# Fitting a minibinder to an integron-associated effector binding domain

The surface this binder covers combines helices, strands and loops, with hydrophobic side chains set among many acidic ones. It belongs to an integron-associated effector binding protein domain-containing protein from Bacillaceae.

The target sequence, which may be one domain of that protein: MTGEKREETFRIVGLKGKGNFADFSTEVPSLAQRIMEKIDELQAVTGPEVAIYEPKRDRDHVEGIYYVGVIVNDPLTSVPDGMTYLELNEEYAMGKGHDIENLHKDLMNWMDDQGYQRKTEAYIVETYHPMEDGGEEVVVYLPIEGA

The starting minibinder, 88 residues long: RRRFRFKNSEQFEKFMKLFKEMMKKRGPPKSKEELKEVLEEIFEEFLEEFDDEDFDDEEDRERRRRKIRFFLRRALRAFRFMFREDSQ

A model of the two together, with the target as the first chain:
């Protein structure tokens, strides 16, 4: 896997979640279901499905914030009740793949090889891109600390 | 054109209850393949409860398979958090 350093701006409409990192495996699908029920209320043209995650910083950081939602092309001044609008702008290490766990590992190794450090106060971004064969390509963006 | 949706929060709560019960019986899934198997078993139990989709032709079976794959993908996206100890 070959990573890429990119500056990106993400405009996201989604639902906020918070809980133990160990519980994300059940909580994230729950939140995804809720946003799917509400997405038709949004009047904007939407792009890919997205999830963002607070990075786990150390062993004592056991609870984190996440959002599940969609990318939007234009800034929004209002969203339906219960939704949140966010703009994220960072330098990212970007990688693509089909196996999310290996993609995260490989991208972090690529960052180490390049000498890039993780920015742990910024959200990790994952975007999901359906393919015609029923699978999906995932793009992972890990925020990079400025030098 | 079609995305998997639980029709209401009650259906979703029933699904999650069965998932948690299955995990208690079998323990947490040890692999992505085991998680997929568990979720497919739960979806088989709930397909007949998705009211107007009670047809037995090939089109209905493919629609059910798409729904299972759709939810499974979202669950697999979060699977890594189930077994992460101290990594990001």
């Amino acid at each position: 896997m070959t990573g890429e350093k990119r500056e990106e701006t993400f405009r996201i409409v989604g639902l906020k979640g918070k809980g133990n990192f160990a519980d994300f495996s059940t909580e994230v699908p729950s939140l995804a279901q809720r946003i799917m029920e509400k997405i038709d209320e949004l009047q904007a043209v939407t792009g890919p499905e997205v999830a963002i995650y607070e990075p786990k910083r150390d062993r004592d950081h056991v609870e984190g914030i996440y959002y599940v939602g969609v990318i939007v092309n234009d800034p929004l001044t209002s969203v339906p009740d219960g939704m949140t609008y966010l703009e994220l702008n960072e330098e990212y290490a970007m990688g693509k793949g089909h196996d999310i766990e290996n993609l995260h590992k490989d991208l972090m190794n690529w960052m180490d090889d390049q000498g890039y450090q993780r920015k742990t106060e910024a959200y990790i971004v994952e975007t999901y891109h359906p393919m015609e064969d029923g699978g999906e390509e995932v793009v992972v963006y890990l925020p990079i600390e400025g030098a | 054109r079609r995305r998997f949706r639980f029709k209401n929060s009650e259906q979703f709560e029933k699904f999650m209850k069965l998932f948690k019960e299955m995990m208690k019986k079998r323990g947490p899934p040890k692999s992505k393949e085991e998680l997929k198997e568990v979720l497919e078993e739960i979806f088989e139990e709930f397909l007949e409860e998705f009211d107007d989709e009670d047809f037995d032709d090939e089109e209905d079976r493919e629609r059910r398979r798409r729904k299972i794959r759709f939810f499974l993908r979202r669950a697999l996206r979060a699977f890594r958090f189930m077994f992460r100890e101290d990594s990001q």

Each step mutates the best design so far and is judged against it. All structures and changes in binding are predictions, not measurements.

## Binder helix 3 and the N-terminal loop

Step 1 makes F79Y+M82A in helix 3. The starting design has no reliable placement on the target, so its residues have no known contacts. The pair is predicted to be unfavorable for binding. The placement remains uncertain, and the effects of the added hydroxyl and the shortened side chain cannot be separated.

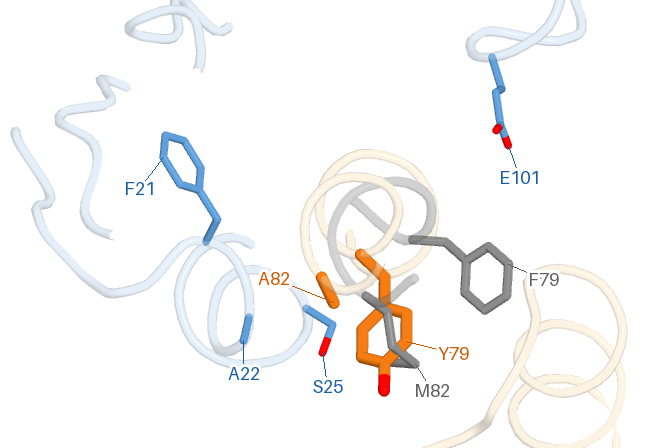
F79Y+M82A is shown with old side chains in gray, new ones in orange, and target Phe21, Ala22, Ser25 and Glu101 in blue. Throughout, dashed lines are the polar contacts of just the one model drawn; some don't hold up in repeat predictions, and the text doesn't count them.

Step 2 puts two tyrosines in helix 3, R77Y+F79Y, removing a positive charge. With this pair, the binder's predicted hold on the target loosens. No dependable contacts emerge. F79Y is common to both steps so far, but neither tests it alone.

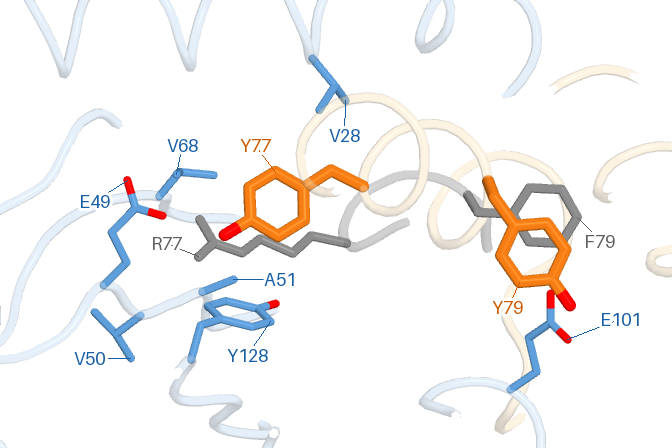
R77Y+F79Y is shown near target Glu49, Glu101 and Tyr128, with the old binder laid onto the new pose.

Step 3, F71V, trades an aromatic ring in helix 3 for a small branched side chain. Following this mutation, the binder is expected to bind less tightly. Lost hydrophobic surface may matter, though there is no trustworthy pose to confirm it.

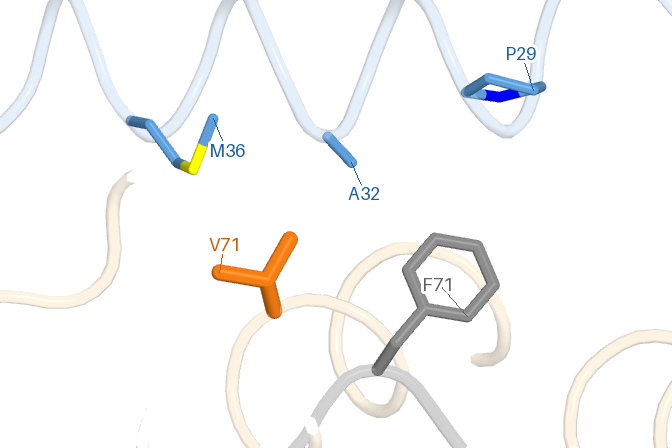
F71V is shown with target Pro29, Ala32 and Met36.

Step 4, F81I, removes another helix 3 ring while keeping the position hydrophobic. It has essentially no effect on predicted binding. The pose stays unresolved, and the mutation is not kept.

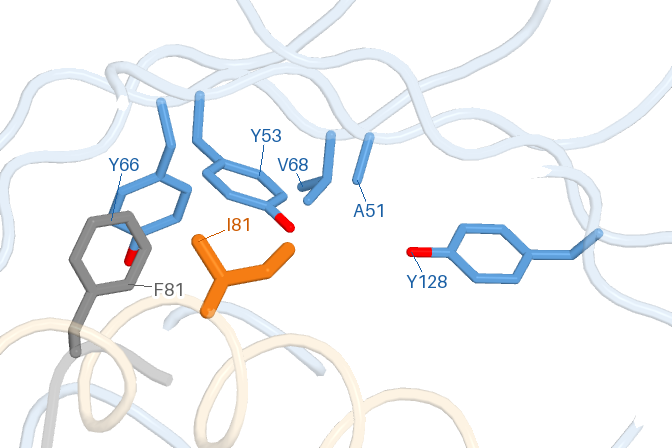
F81I is shown near target Tyr53, Tyr66 and Tyr128, with the old binder laid onto the new pose.

Step 5, F81Y, adds a hydroxyl to that same ring. With it, the modelled hold loosens. Contacts are still unknown, but tolerance of isoleucine and not tyrosine suggests that the position prefers a nonpolar side chain.

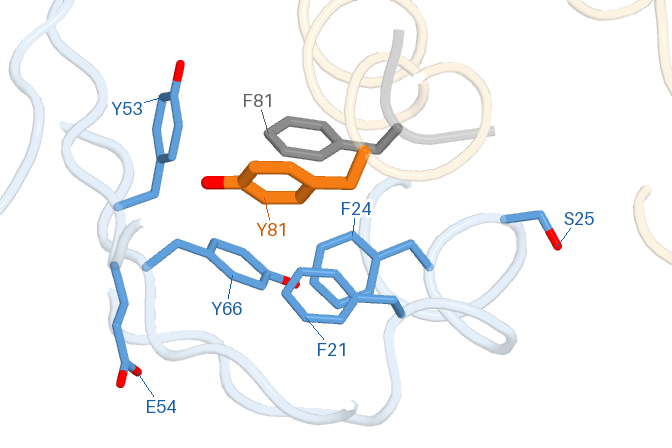
F81Y is shown with target Phe21, Phe24 and Tyr53.

Step 6, F6E, replaces a ring in the N-terminal loop with an acid. The binder is then expected to bind about as tightly as before, still without a settled placement. The starting design remains the best so far.

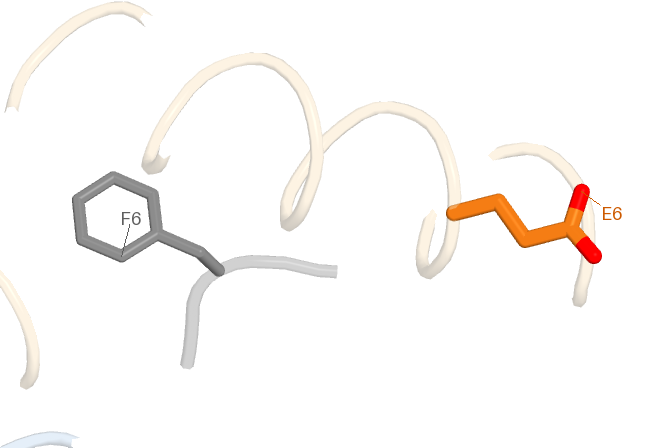
F6E is shown with the old binder laid onto the new pose and no target residue close enough to draw.

## The faces of binder helices 1 and 3

Step 7 combines S9R in helix 1 with A78G in helix 3, neither old residue having known partners. S9R+A78G is predicted to be favorable and is carried forward. A credible pose now appears: binder Arg9 forms a salt bridge with target Glu37, while binder Gly78 grazes target Phe24, Ser25 and Tyr53. The charge pair may anchor helix 1 and glycine may let helix 3 approach more closely, but neither can be credited alone.

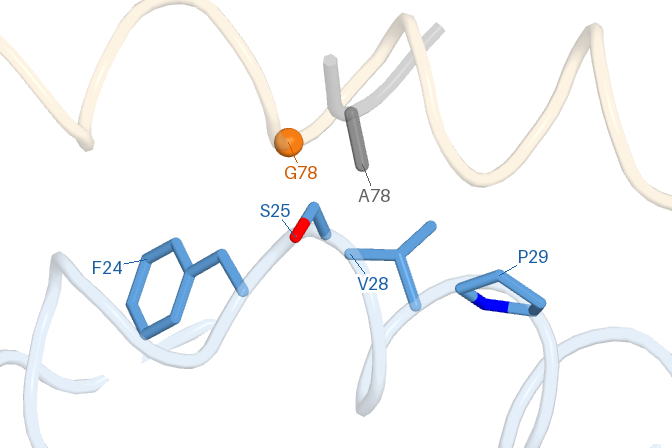
A78G is shown with target Phe24, Ser25, Val28 and Pro29.

Step 8 is R74W in helix 3. Binder Arg74 lies against target Val28, Pro29 and Ala32 and makes a salt bridge with Glu49. With tryptophan there, the predicted hold loosens. The pose becomes uncertain again, plausibly because the ring cannot replace arginine's charge pairing.

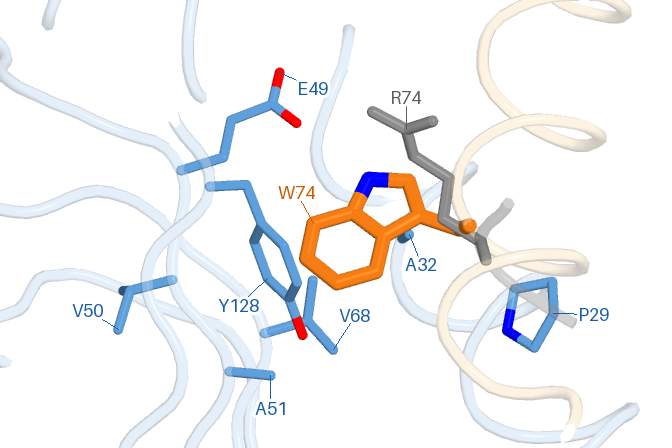
R74W is shown with target Pro29, Ala32, Glu49 and Tyr128.

Step 9 is K20R in helix 1, where the lysine only brushes target Thr26 and Glu27. Following K20R, the binder is expected to bind more tightly, and the mutation is kept. Binder Arg20 forms a salt bridge with target Glu27, probably helped by arginine's longer reach. Elsewhere, binder Met16 meets target Ser30, and the backbones of binder Ala75 and Phe79 gain hydrogen bonds to target Ser25.

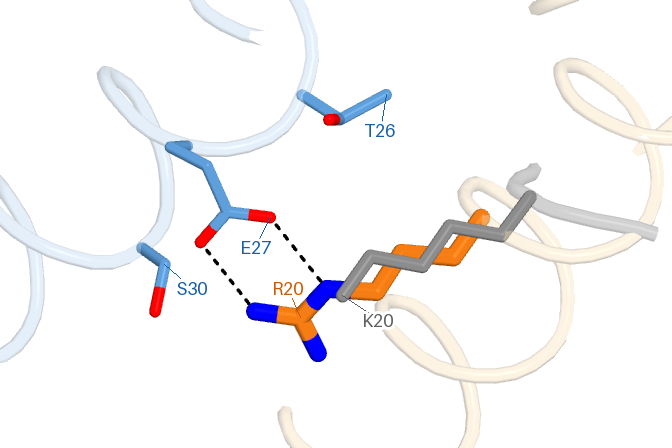
K20R is shown with target Thr26, Glu27 and Ser30.

Step 10, N8D, changes a loop residue with no lasting target contact. The prediction is favorable, and N8D joins the best design so far. Contacts do not explain this: the aspartate finds no steady partner either, binder Met16 leaves target Ser30, and binder Arg80 loses a salt bridge to target Glu126. An acid just before helix 1 might stabilize the start of that helix.

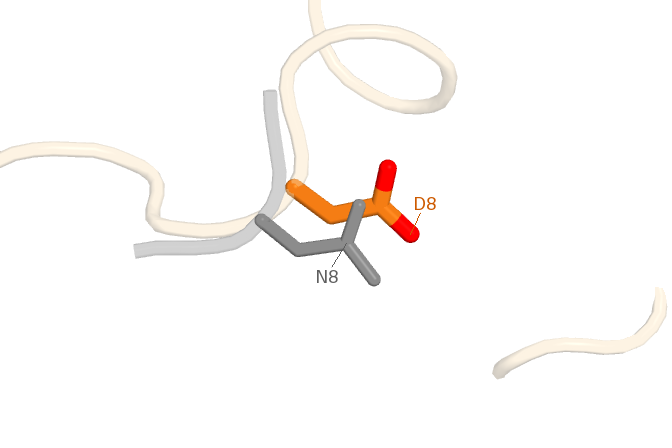
N8D is shown with no target residue close enough to draw.

Step 11 makes R74W+G78A. Binder Arg74 rests on target Pro29 and Ala32 and pairs with Glu49, while the backbone of binder Gly78 hydrogen-bonds to target Ser25. With both mutations, the computed hold loosens.

The binder shifts, placing its tryptophan against target Val28, Pro29, Ala32, Ala51, Val68 and Tyr128, and its alanine against Ser25, Val28 and Pro29. Binder Arg73 takes over target Glu49, and binder Lys67 and Phe70 reach target Met36, but binder Arg3 lets go of target Met36, Thr46 and Gly47. The new packing apparently does not repay what is displaced.

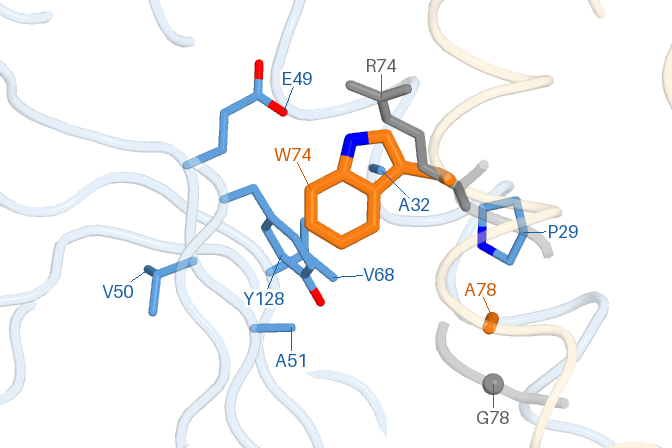
R74W+G78A is shown with target Pro29, Glu49, Val68 and Tyr128.

Step 12 applies R74W alone, replacing the same arginine that pairs with target Glu49. The resulting binder is expected to bind far less tightly. It has no reliable pose, so Ala78 seems to have cushioned the loss in step 11. All three tryptophan variants fall short, suggesting that this site needs charge more than bulk.

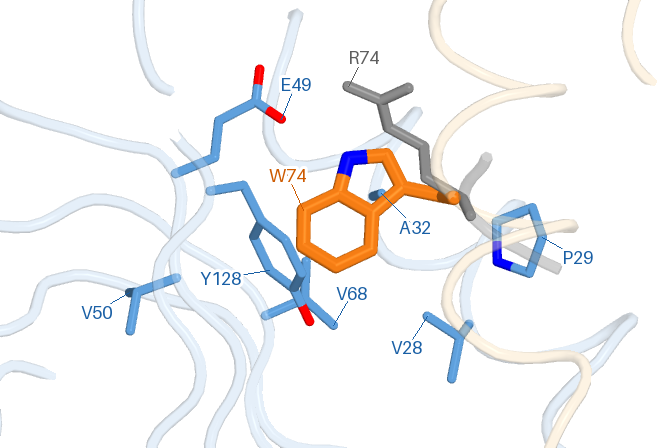
R74W is shown with target Val28, Pro29, Ala32 and Glu49.

Step 13 is K67R, at a helix 3 lysine with no persistent target partner. The exchange is predicted to be unfavorable. The arginine has no steady partner either, so the effect seems indirect. Binder Arg3 loses its hydrogen bonds to target Thr46 and Gly47, and binder Arg5 leaves target Met36. These losses may outweigh new contacts from binder Met16 to target Ser30 and binder Arg73 to target Glu136.

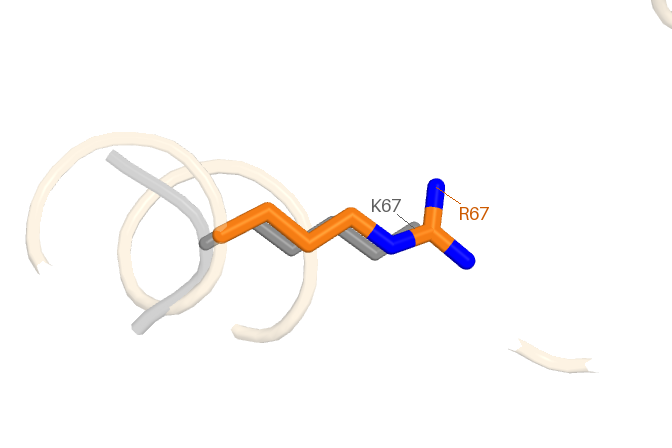
K67R is shown with no target residue near enough to include.

## Binder helix 2 and its neighboring helices

Step 14 is K32M in helix 2, where the lysine forms a salt bridge with target Asp99. With K32M, the predicted hold loosens sharply. The binder can no longer be placed with confidence, suggesting that this design depends on the charge pair, which methionine cannot make.

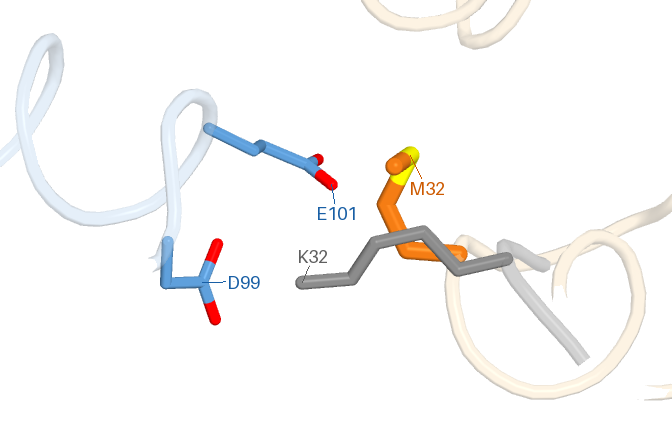
K32M is shown with target Asp99 and Glu101.

Step 15 is F70Q in helix 3, where the ring sits against target Ala32 and Gln33. Following this mutation, the binder is expected to bind much less tightly. No clear pose survives, perhaps because flexible, polar glutamine is a poor substitute for a broad hydrophobic surface.

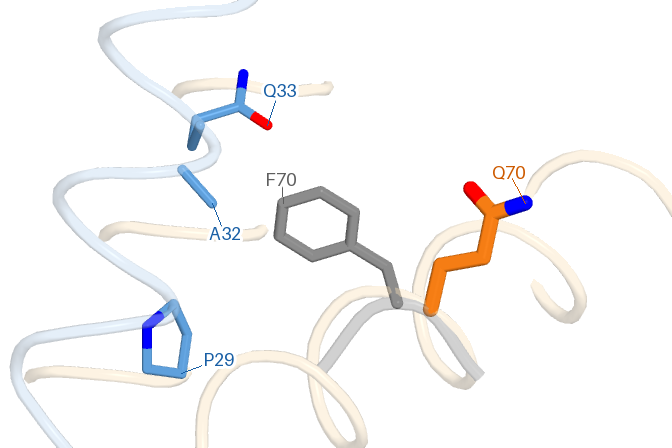
F70Q is shown near target Pro29, Ala32 and Gln33, with the variant laid onto the earlier design's pose.

Step 16 makes K32M+L76Y. Binder Lys32 pairs with target Asp99, and binder Leu76, in helix 3, makes only glancing contact with target Ile100. The combination is predicted to be favorable, and both mutations are kept.

In a shifted pose, binder Tyr76 presses on target Ile100, binder Met32 lies against target Glu101, and binder Lys36 takes over the salt bridge to target Asp99. Binder Phe12 and Met16 gain contacts with target Pro29 and Thr26, while binder Arg5, Arg20 and Met23 lose theirs with target Glu37, Glu27 and Thr26, respectively. Comparison with step 14 shows that L76Y rescues K32M, possibly by supporting a pose in which another lysine supplies the charge. Its effect without K32M is untested.

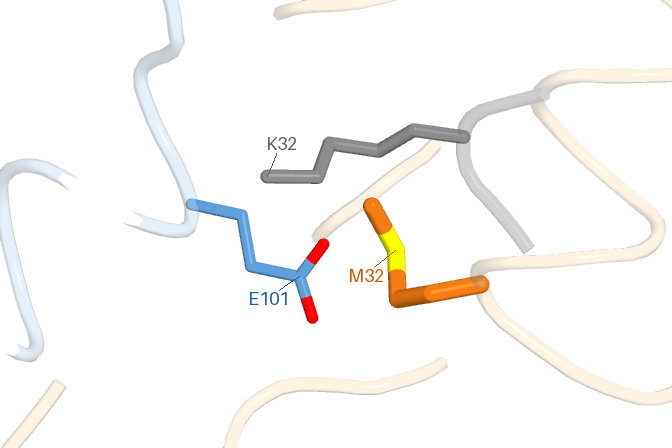
K32M is shown beside target Glu101, with the old binder laid onto the new pose.

Step 17 is F19K in helix 1, where the ring covers target Ser25 and Thr26. With F19K, the modelled hold loosens greatly. The lysine hydrogen-bonds to target Thr26, but binder Lys36 loses its salt bridge to target Glu101, and binder Ser87 loses its backbone hydrogen bonds to target Lys56 and Arg118. The ring probably helps seat the binder so that these other contacts can form.

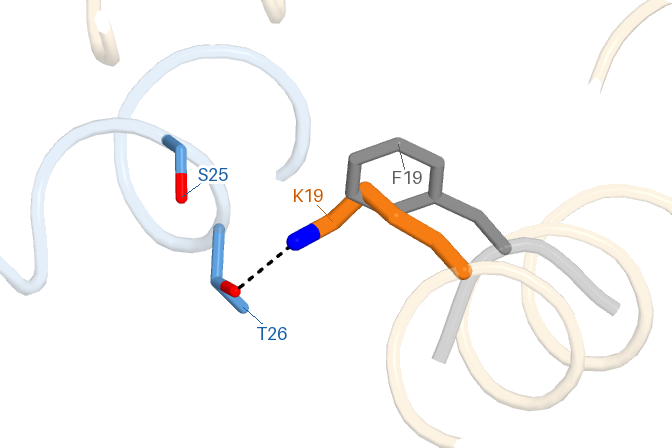
F19K is shown with target Ser25 and Thr26.

## The interface as a whole

The best design overall carries N8D+S9R+K20R+K32M+L76Y+A78G. It has a confidently modelled interface and is predicted to bind far better than the start.

Its sequence: RRRFRFKDREQFEKFMKLFREMMKKRGPPKSMEELKEVLEEIFEEFLEEFDDEDFDDEEDRERRRRKIRFFLRRAYRGFRFMFREDSQ

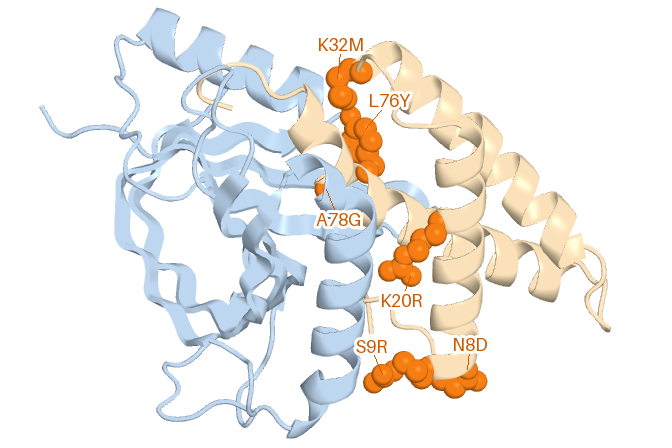
The final complex is shown with the target in pale blue, the binder in pale orange, and side chains that differ from the start as orange spheres.

The predictions favor positive side chains facing the target's acids. Binder Arg9 pairs with target Glu37, binder Arg74 and Arg77 with target Glu49, binder Arg80 with target Glu126, and binder Lys36 with target Asp99 and Glu101.

They also favor aromatic packing: binder Phe19 on target Ser25 and Thr26, binder Phe70 now on target Pro130, binder Phe71 on target Pro29, and binder Tyr76, introduced with Met32, on target Ile100. Binder position 81 appears to need a nonpolar side chain against target Phe21, Phe24 and Tyr53. Near the chain ends, binder Arg3 hydrogen-bonds to target Thr46 and Gly47, and binder Ser87 and Gln88 to the backbone of target Lys56. Binder Asp8 and Arg20 each help when introduced, though neither has a steady final contact.

The predictions argue against tryptophan at binder position 74, polar replacements at 19 or 70, a small side chain at 71, tyrosine at 81 and arginine at 67. They also disfavor removing the partner of target Asp99 unless another positive side chain takes its place.